# A minibinder against the Cucumber mosaic virus helicase domain

A tryptophan in a loop, close to a mostly hydrophobic helical surface, was the landmark of this site. The target was the C-terminal helicase domain of Cucumber mosaic virus replication protein 1a, and the binder had 70 residues. All structures were predicted, and every binding outcome was computed from those models rather than measured.

Target: DTTFRSPQDVVPLVRLMATKALPKGTHSKYTKWVSQSKVKRSVTSRAIASVTLVDLDSSRFYITMTQADKASLISRAKEMNLPKTFWNERIKTVHESQGISEDHVTLVRLKSTKCDLFKQFSYCLVALTRHKVTFRYEYCGVLNGDLIAECVARA

Starting binder: SKGEEEANAAIMIAILPNGAGKSIKEALKELIKSKEISKRSKKILRKILKEGPKNTLEAIDKLIEFFKKQ

Co-folded model of the target and the binder:
């Protein structure tokens, strides 16, 4: 009964990602989806200079593509004296976030070096479908081959 | 088109609630039973289920591999 509750703006973003990452054949004449969510706009992004600028908020769930970025974010949370329950429960990799649904999600990318997971449709799709209300993408550096960055820039 | 069908099936898999004692296999079986899913989509999901994916990401990757080989 809750099989498609991602906010409305996620639908065209996923279609755009699919167009870029999957075999051609996606056209305006294909079967239309309609989100069952009343949330129309959910996705934003911003460039950050370093992990110290990540907005760590106890109401948000944080995801990273890699264990290295997860560890960096946890170290930052410890530096801010945030509780162990925060970084144990609220900071996960995309792989660890499978099946989780949260109101507010932030994807954090700290290393600007090559990361193949940002090119993989499956990882990007899982990352973009965890939230019900807001999704923020906070990233360091210049991104190349990042499906999410390429699609979100059009928002 | 094939790309649209892949995107639809992938989104259905990506949003499956499969934590807390429910495997991706169990979640896929429940999705396949849904009256909201077209017969064409159910056929695709059944093929993915037969591949025995261990998690959501693997299920999506198997779907992509399936359509690349067609």
């Amino acid at each position: 009964d809750t099989t498609f509750r991602s906010p409305q703006d996620v639908v065209p973003l996923v279609r755009l990602m699919a167009t870029k990452a999957l075999p051609k054949g996606t056209h305006s004449k294909y079967t239309k989806w309609v989100s069952q969510s009343k949330v129309k706009r959910s996705v934003t992004s911003r460039a950050i200079a370093s992990v110290t600028l990540v907005d760590l908020d106890s109401s948000r769930f944080y995801i990273t593509m890699t264990q290295a970025d997860k560890a960096s974010l946890i170290s930052r949370a410890k530096e801010m004296n945030l509780p162990k329950t925060f970084w144990n429960e609220r900071i996960k990799t995309v792989h660890e976030s499978q099946g989780i649904s949260e109101d507010h999600v932030t994807l954090v990318r700290l290393k600007s070096t090559k990361c193949d997971l940002f090119k993989q449709f499956s990882y990007c799709l899982v990352a973009l479908t965890r939230h019900k209300v807001t999704f923020r993408y906070e990233y360091c550096g210049v991104l190349n081959g990042d499906l999410i960055a390429e699609c979100v820039a059009r928002a | 088109s094939k790309g649209e069908e892949e995107a639809n099936a992938a989104i259905m898999i990506a949003i499956l609630p499969n934590g807390a004692g429910k495997s991706i296999k169990e979640a896929l079986k429940e999705l396949i039973k849904s009256k909201e899913i077209s017969k064409r989509s159910k056929k695709i999901l059944r093929k993915i289920l037969k591949e025995g994916p261990k998690n959501t990401l693997e299920a999506i990757d198997k779907l992509i591999e399936f359509f690349k080989k067609q």

The binder began with helix 1 across the target's W33, F4 and V14, and helix 4 along the target's Q98 and F121–V126. Each step swapped residues in the reference, the best design up to then.

## Helix 1 and the target's N-terminal region

The first step, E4→D, E6→L and L31→F, was predicted to favor binding. Binder E4 had rested on the target's Y30, whereas the shorter aspartate formed a salt bridge with target R15. Leucine gave position 6 a hydrophobic contact with target L22, and position 31 stayed off the interface. Either new contact could have helped, and this became the reference.

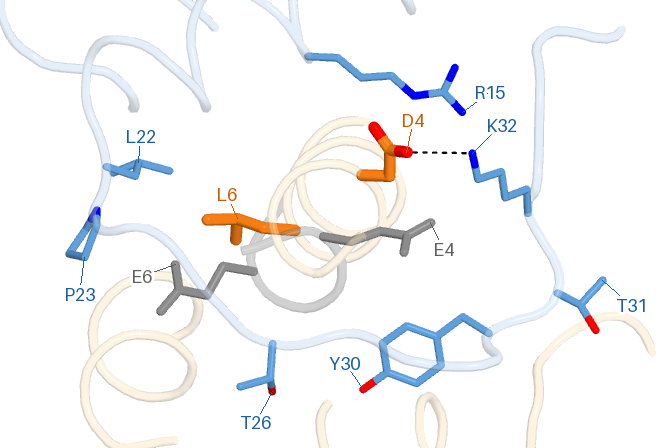
E4→D and E6→L near target R15, L22 and Y30, with old side chains gray, new ones orange and target residues blue. Each close-up shows one of several predicted models, with close polar atoms joined by dashes; the text counts only contacts that most of the models share.

E5→Q, N8→S and F67→A left predicted affinity about level. Binder N8 had only brushed the target's W33, while serine hydrogen-bonded to W33 and T2. Positions 5 and 67 contributed little either way. The bridge to target R15 and the binder's L6 and A10 packing disappeared, perhaps cancelling the benefit, and the reference stood.

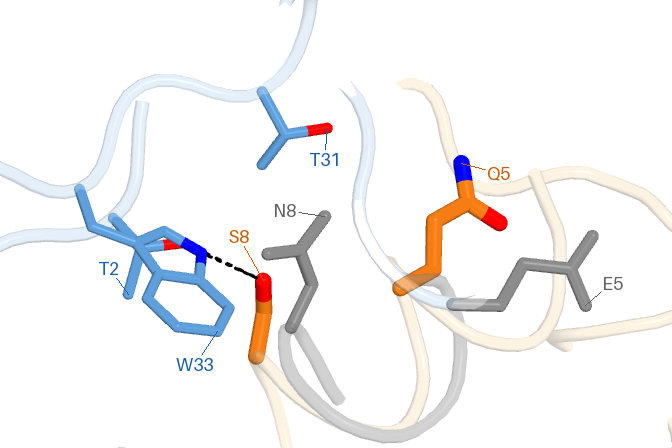
N8→S and E5→Q near target T2, T31 and W33, with the old binder laid onto the new pose.

For the variant with E5→D, I15→Y, P17→L and S41→A, predicted affinity fell. Isoleucine 15 had packed on target F4 and T129; tyrosine lay along T2–F4 instead, hydrogen-bonding to the backbone. The other three new residues made no steady contact. The pose shifted and binder A14 lost its hold on target T129 and R130, a plausible cost. The swaps were dropped.

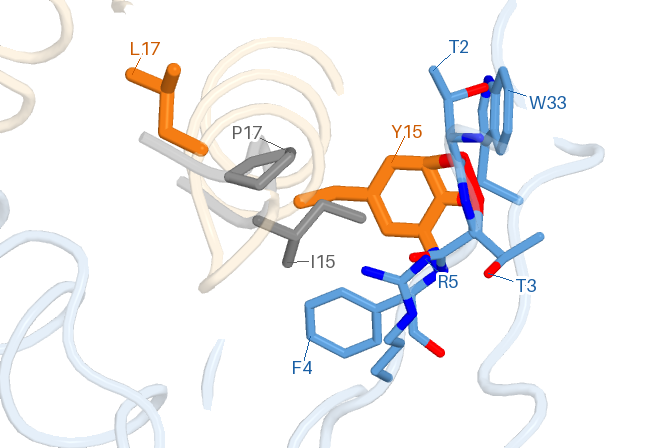
I15→Y and P17→L near target T2, T3 and F4, with the old binder laid onto the new pose.

Compared with the reference, the binder carrying D4→E, I11→V and L16→V lost predicted affinity. Glutamate traded the bridge to target R15 for packing on T31, valine 11 met target F4 and W33 instead of V14, and position 16 lost a faint contact. The pose moved again, shedding packing on target F121, L125 and T129, and the variant was set aside.

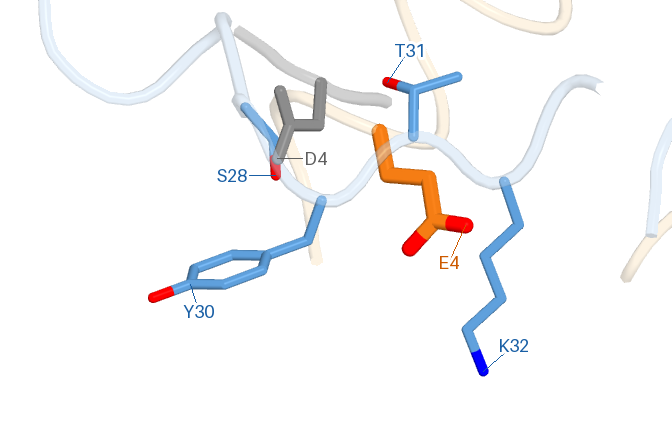
D4→E near target S28, Y30 and T31, with the old binder laid onto the new pose.

## The surface around target F121 and L125

E5→D, S38→N and I60→D were strongly unfavorable in the prediction, which found no reliable way to place the binder. Positions 5 and 38 had been peripheral, but binder I60 had sat against target F121, S122 and L125. Burying a carboxylate on that largely nonpolar patch was the likeliest problem. Nothing was kept.

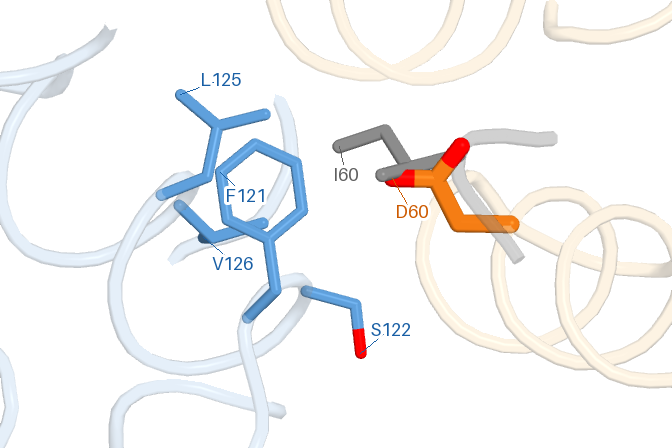
I60→D beside target F121, S122 and L125.

K2→R with I11→L brought a gain in predicted affinity and became the reference. Position 2 only grazed the target with either residue, and leucine 11 packed on target V14 as isoleucine had. Elsewhere, binder L6 picked up target F121 and binder F67 picked up L22. Leucine, which favors helices more than isoleucine does, may have seated helix 1 better.

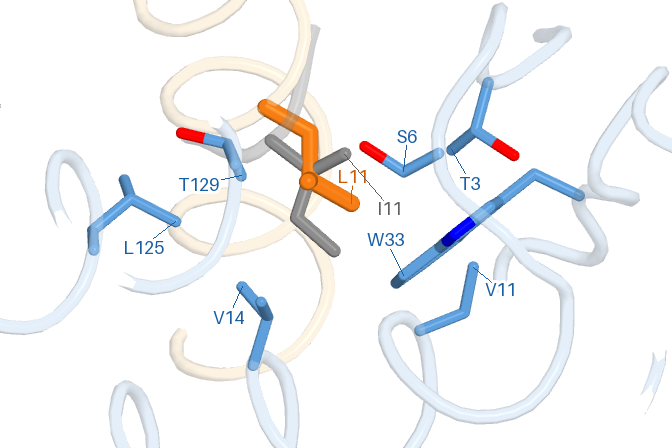
I11→L among target V11, V14, W33 and L125.

With R2→A and L57→T, computed affinity stayed about level, so the reference held. Position 2 remained marginal. Binder L57 had packed on target H95, Q98, S122, Y123 and V126; threonine kept the S122 and Y123 packing and the backbone hydrogen bond to Q98. Binder T56 took up target V126, possibly compensating.

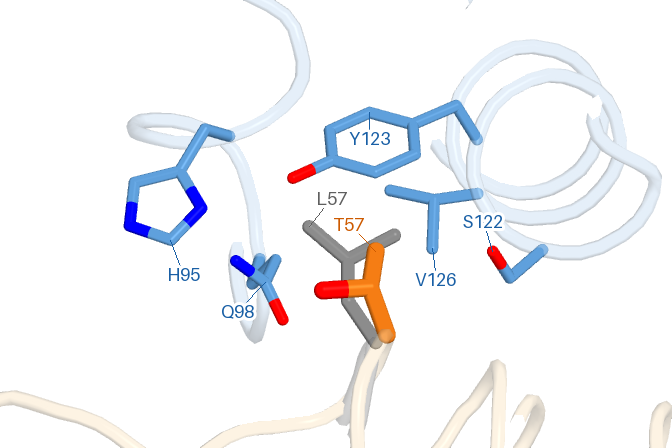
L57→T beside target H95, Q98, S122 and Y123.

Against the reference, A14→Y, I15→W, T56→I and I60→Y caused a large predicted loss, with no dependable complex, and were discarded. Binder A14 had fitted against target L125 and T129, I15 against F4, T56 against Q98, and I60 against the F121 patch. Three new aromatic rings probably overfilled the interface, though no single swap could be blamed.

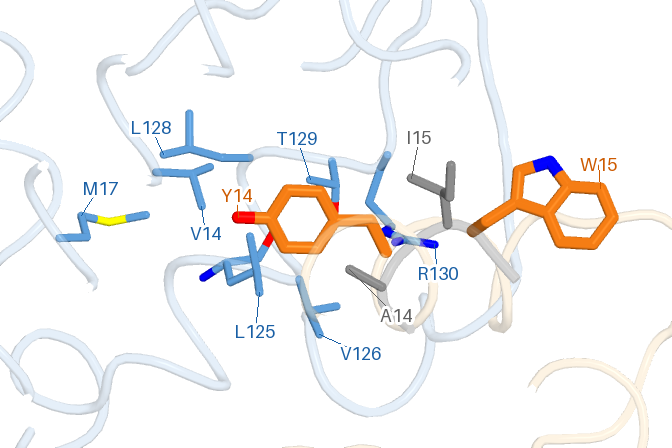
A14→Y and I15→W near target L125, T129 and R130, with the variant laid onto the earlier design's pose.

L6→F and L16→P had no clear effect on predicted binding and were not retained. Phenylalanine kept leucine's contacts with target L22 and F121 but exchanged A18 for T26, so this patch seemed to accept either hydrophobe. Proline 16 made no steady contact. Packing appeared on target Y30, W33 and T129, while the R15 bridge and a hydrogen bond to G99 went.

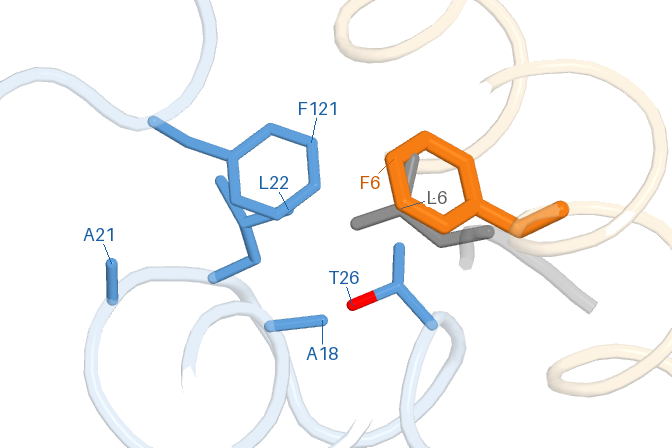
L6→F among target A18, L22, T26 and F121.

## The start of helix 1 and target R15

The single swap A7→K gave a large drop in predicted affinity and was rejected. Alanine had nestled against target V14, R15 and W33, but lysine touched only R15. Binder D4 lost its bridge, and binder L6 left target A18 and F121. A long, positive side chain beside an arginine presumably both crowded and repelled it.

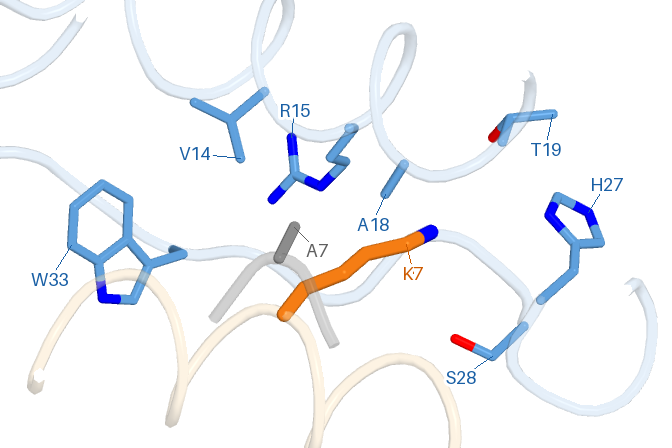
A7→K beside target V14, R15 and W33.

For G3→A, also made alone, predicted affinity rose, and the variant became the reference. Glycine had only skimmed target A18 and L22, whereas the new methyl group packed on T19. It likely filled a small gap while also stiffening the start of the helix.

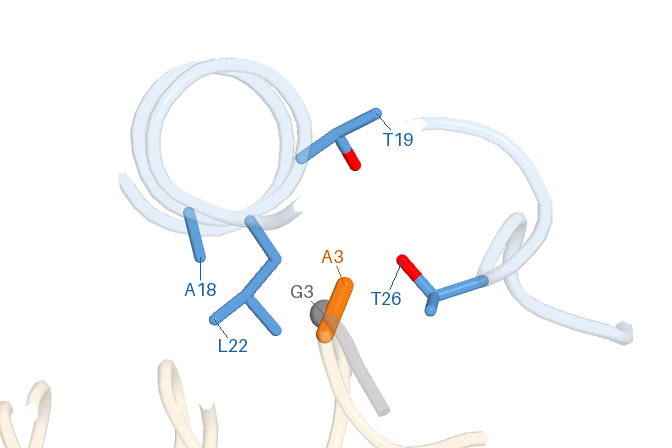
G3→A near target A18, T19 and L22.

Relative to that reference, the binder with A3→F, D4→Q and N18→H suffered a large predicted loss. Phenylalanine left target T19 for G25. Neutral glutamine kept a hydrogen bond to target S28 but lost those ties that aspartate had made to R15 and T31. Histidine 18 packed on target Q98 and G99, yet binder L6 and A7 both lost packing. The start of helix 1 had apparently been displaced, and the swaps were dropped.

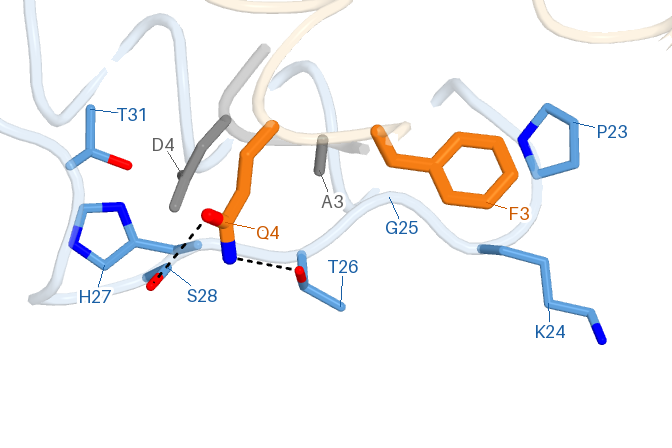
D4→Q and A3→F near target G25, S28 and T31.

A7→E, E36→D, I37→V and L57→F were about neutral for predicted binding and were not carried forward. Glutamate 7 gave up alanine's packing but took over the bridge to target R15 from binder D4. Its tolerance here suggested that charge had been part of lysine's problem. Phenylalanine 57 kept leucine's packing and added target V94 but lost the backbone bond to Q98, while positions 36 and 37 stayed marginal.

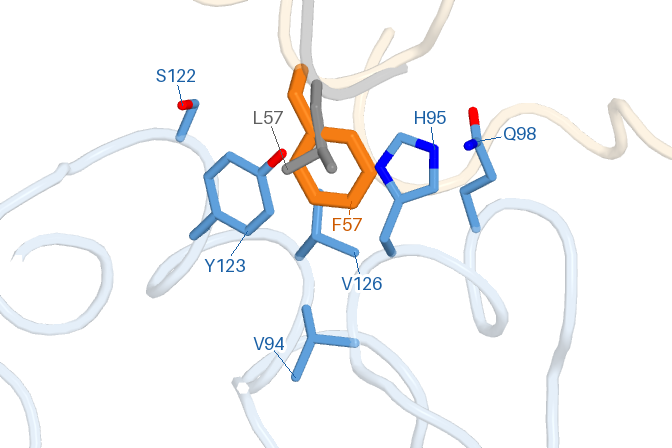
L57→F among target V94, H95, Q98 and Y123.

## The end of helix 1, the loops and helix 4

I15→Y, A20→R, L28→I and I64→L produced a predicted gain and became the reference. Isoleucine 15 had by then only loose contacts, while tyrosine packed on target S6 and T129. Position 64 moved from target F121 to A21, and positions 20 and 28 stayed off the interface. Tyrosine 15 had earlier lain differently in a losing variant, so its value, if any, seemed to depend on context.

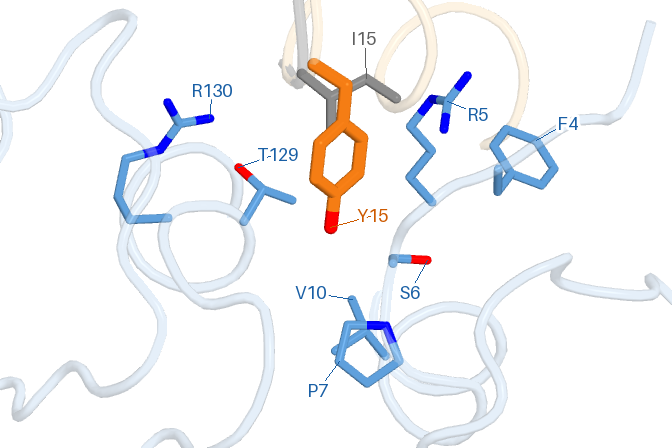
I15→Y near target F4, S6 and T129.

With A14→W, I37→N and D61→N, modelled affinity fell steeply, and the reference stood. Tryptophan spread over target Q98, V126, T129 and R130 and hydrogen-bonded to T129, but lost alanine's L125 packing and backbone bond to R130. Asparagine 61 kept aspartate's hydrogen bond to target S122, and position 37 lost only a faint touch. The indole probably wedged the surfaces apart despite its extra contacts.

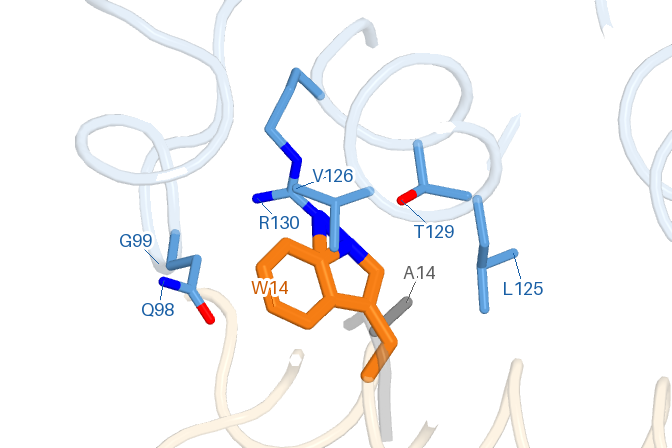
A14→W among target Q98, V126, T129 and R130.

Compared with the reference, E36→F and I37→L made no real difference to predicted affinity and were not kept. The old loop residues had just grazed the target's D1, and the new ones found no steady partner for their hydrophobic side chains.

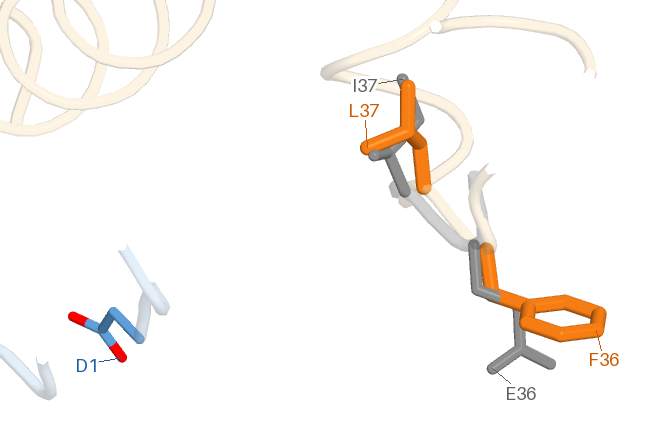
E36→F and I37→L near target D1.

A14→V and L57→I were likewise neutral in the prediction, leaving the reference in place. Valine preserved alanine's packing on target L125 and T129 and its backbone bond to R130, suggesting room for a modest enlargement. Isoleucine 57 let go of target S122 and V126 but retained H95, Y123 and both contacts with Q98.

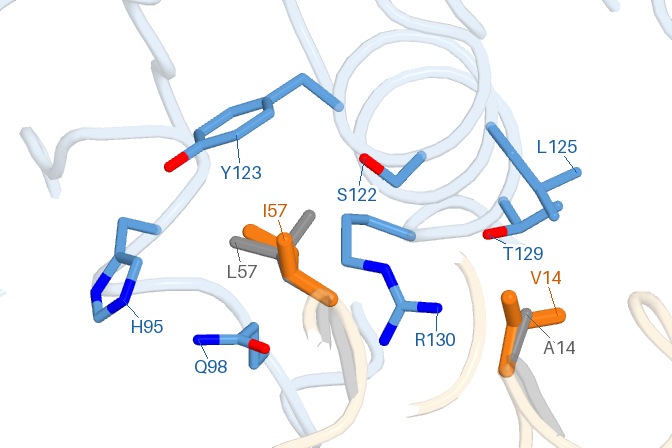
L57→I and A14→V near target Q98, Y123, L125 and T129.

Y15→L, I37→H, L57→F and F67→K also ended near parity in predicted affinity and were not adopted. Leucine loosened position 15's contact with target S6 and T129, and histidine 37 stayed clear. Phenylalanine 57 again added target V94 while losing the backbone bond, and lysine 67 packed on target L22, which phenylalanine had merely brushed. New hydrogen bonds to target Q98 may have offset lost packing elsewhere.

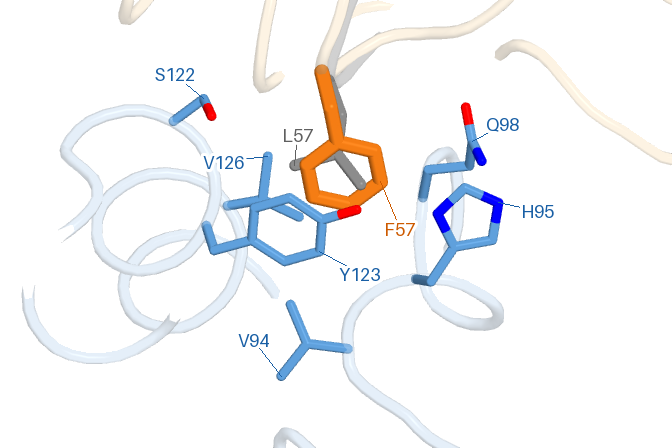
L57→F beside target V94, H95, Q98 and V126.

## What the target wants

The best design overall combined E4→D, E6→L, L31→F, K2→R, I11→L, G3→A, I15→Y, A20→R, L28→I and I64→L. It was predicted to bind far better than the start, through a confidently modelled interface.

Final binder: SRADELANAALMIAYLPNGRGKSIKEAIKEFIKSKEISKRSKKILRKILKEGPKNTLEAIDKLLEFFKKQ

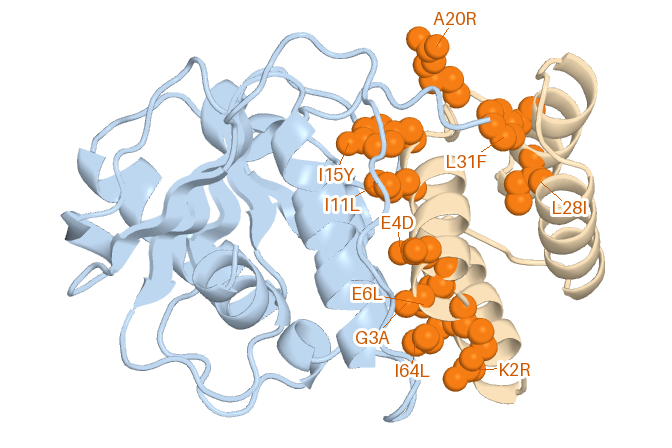
The final complex, target pale blue and binder pale orange, with side chains that differ from the start as orange spheres.

The predictions favored a close-fitting helix 1, with alanine at binder position 3 against target A18 and T19, and alanine or valine at 14 against target L125 and T129. They favored an acid near target R15, usually aspartate 4, with alanine beside it at 7. Hydrophobes suited binder position 6 against target L22 and F121, and 11 against F4 and V14. Tyrosine 15 fitted in the final context but was not essential.

On helix 4, the models favored isoleucine 60 on target F121 and L125, with a polar residue at 61 bonding to S122. Binder positions 56 and 57 held target Q98, and 57 accepted leucine, isoleucine, phenylalanine or threonine. Loop positions 36 and 37 offered little.

The clearest thing to avoid was lysine at binder position 7. Aromatics at 3 or 14 and aspartate or tyrosine at 60 also accompanied large predicted losses, though always alongside other swaps.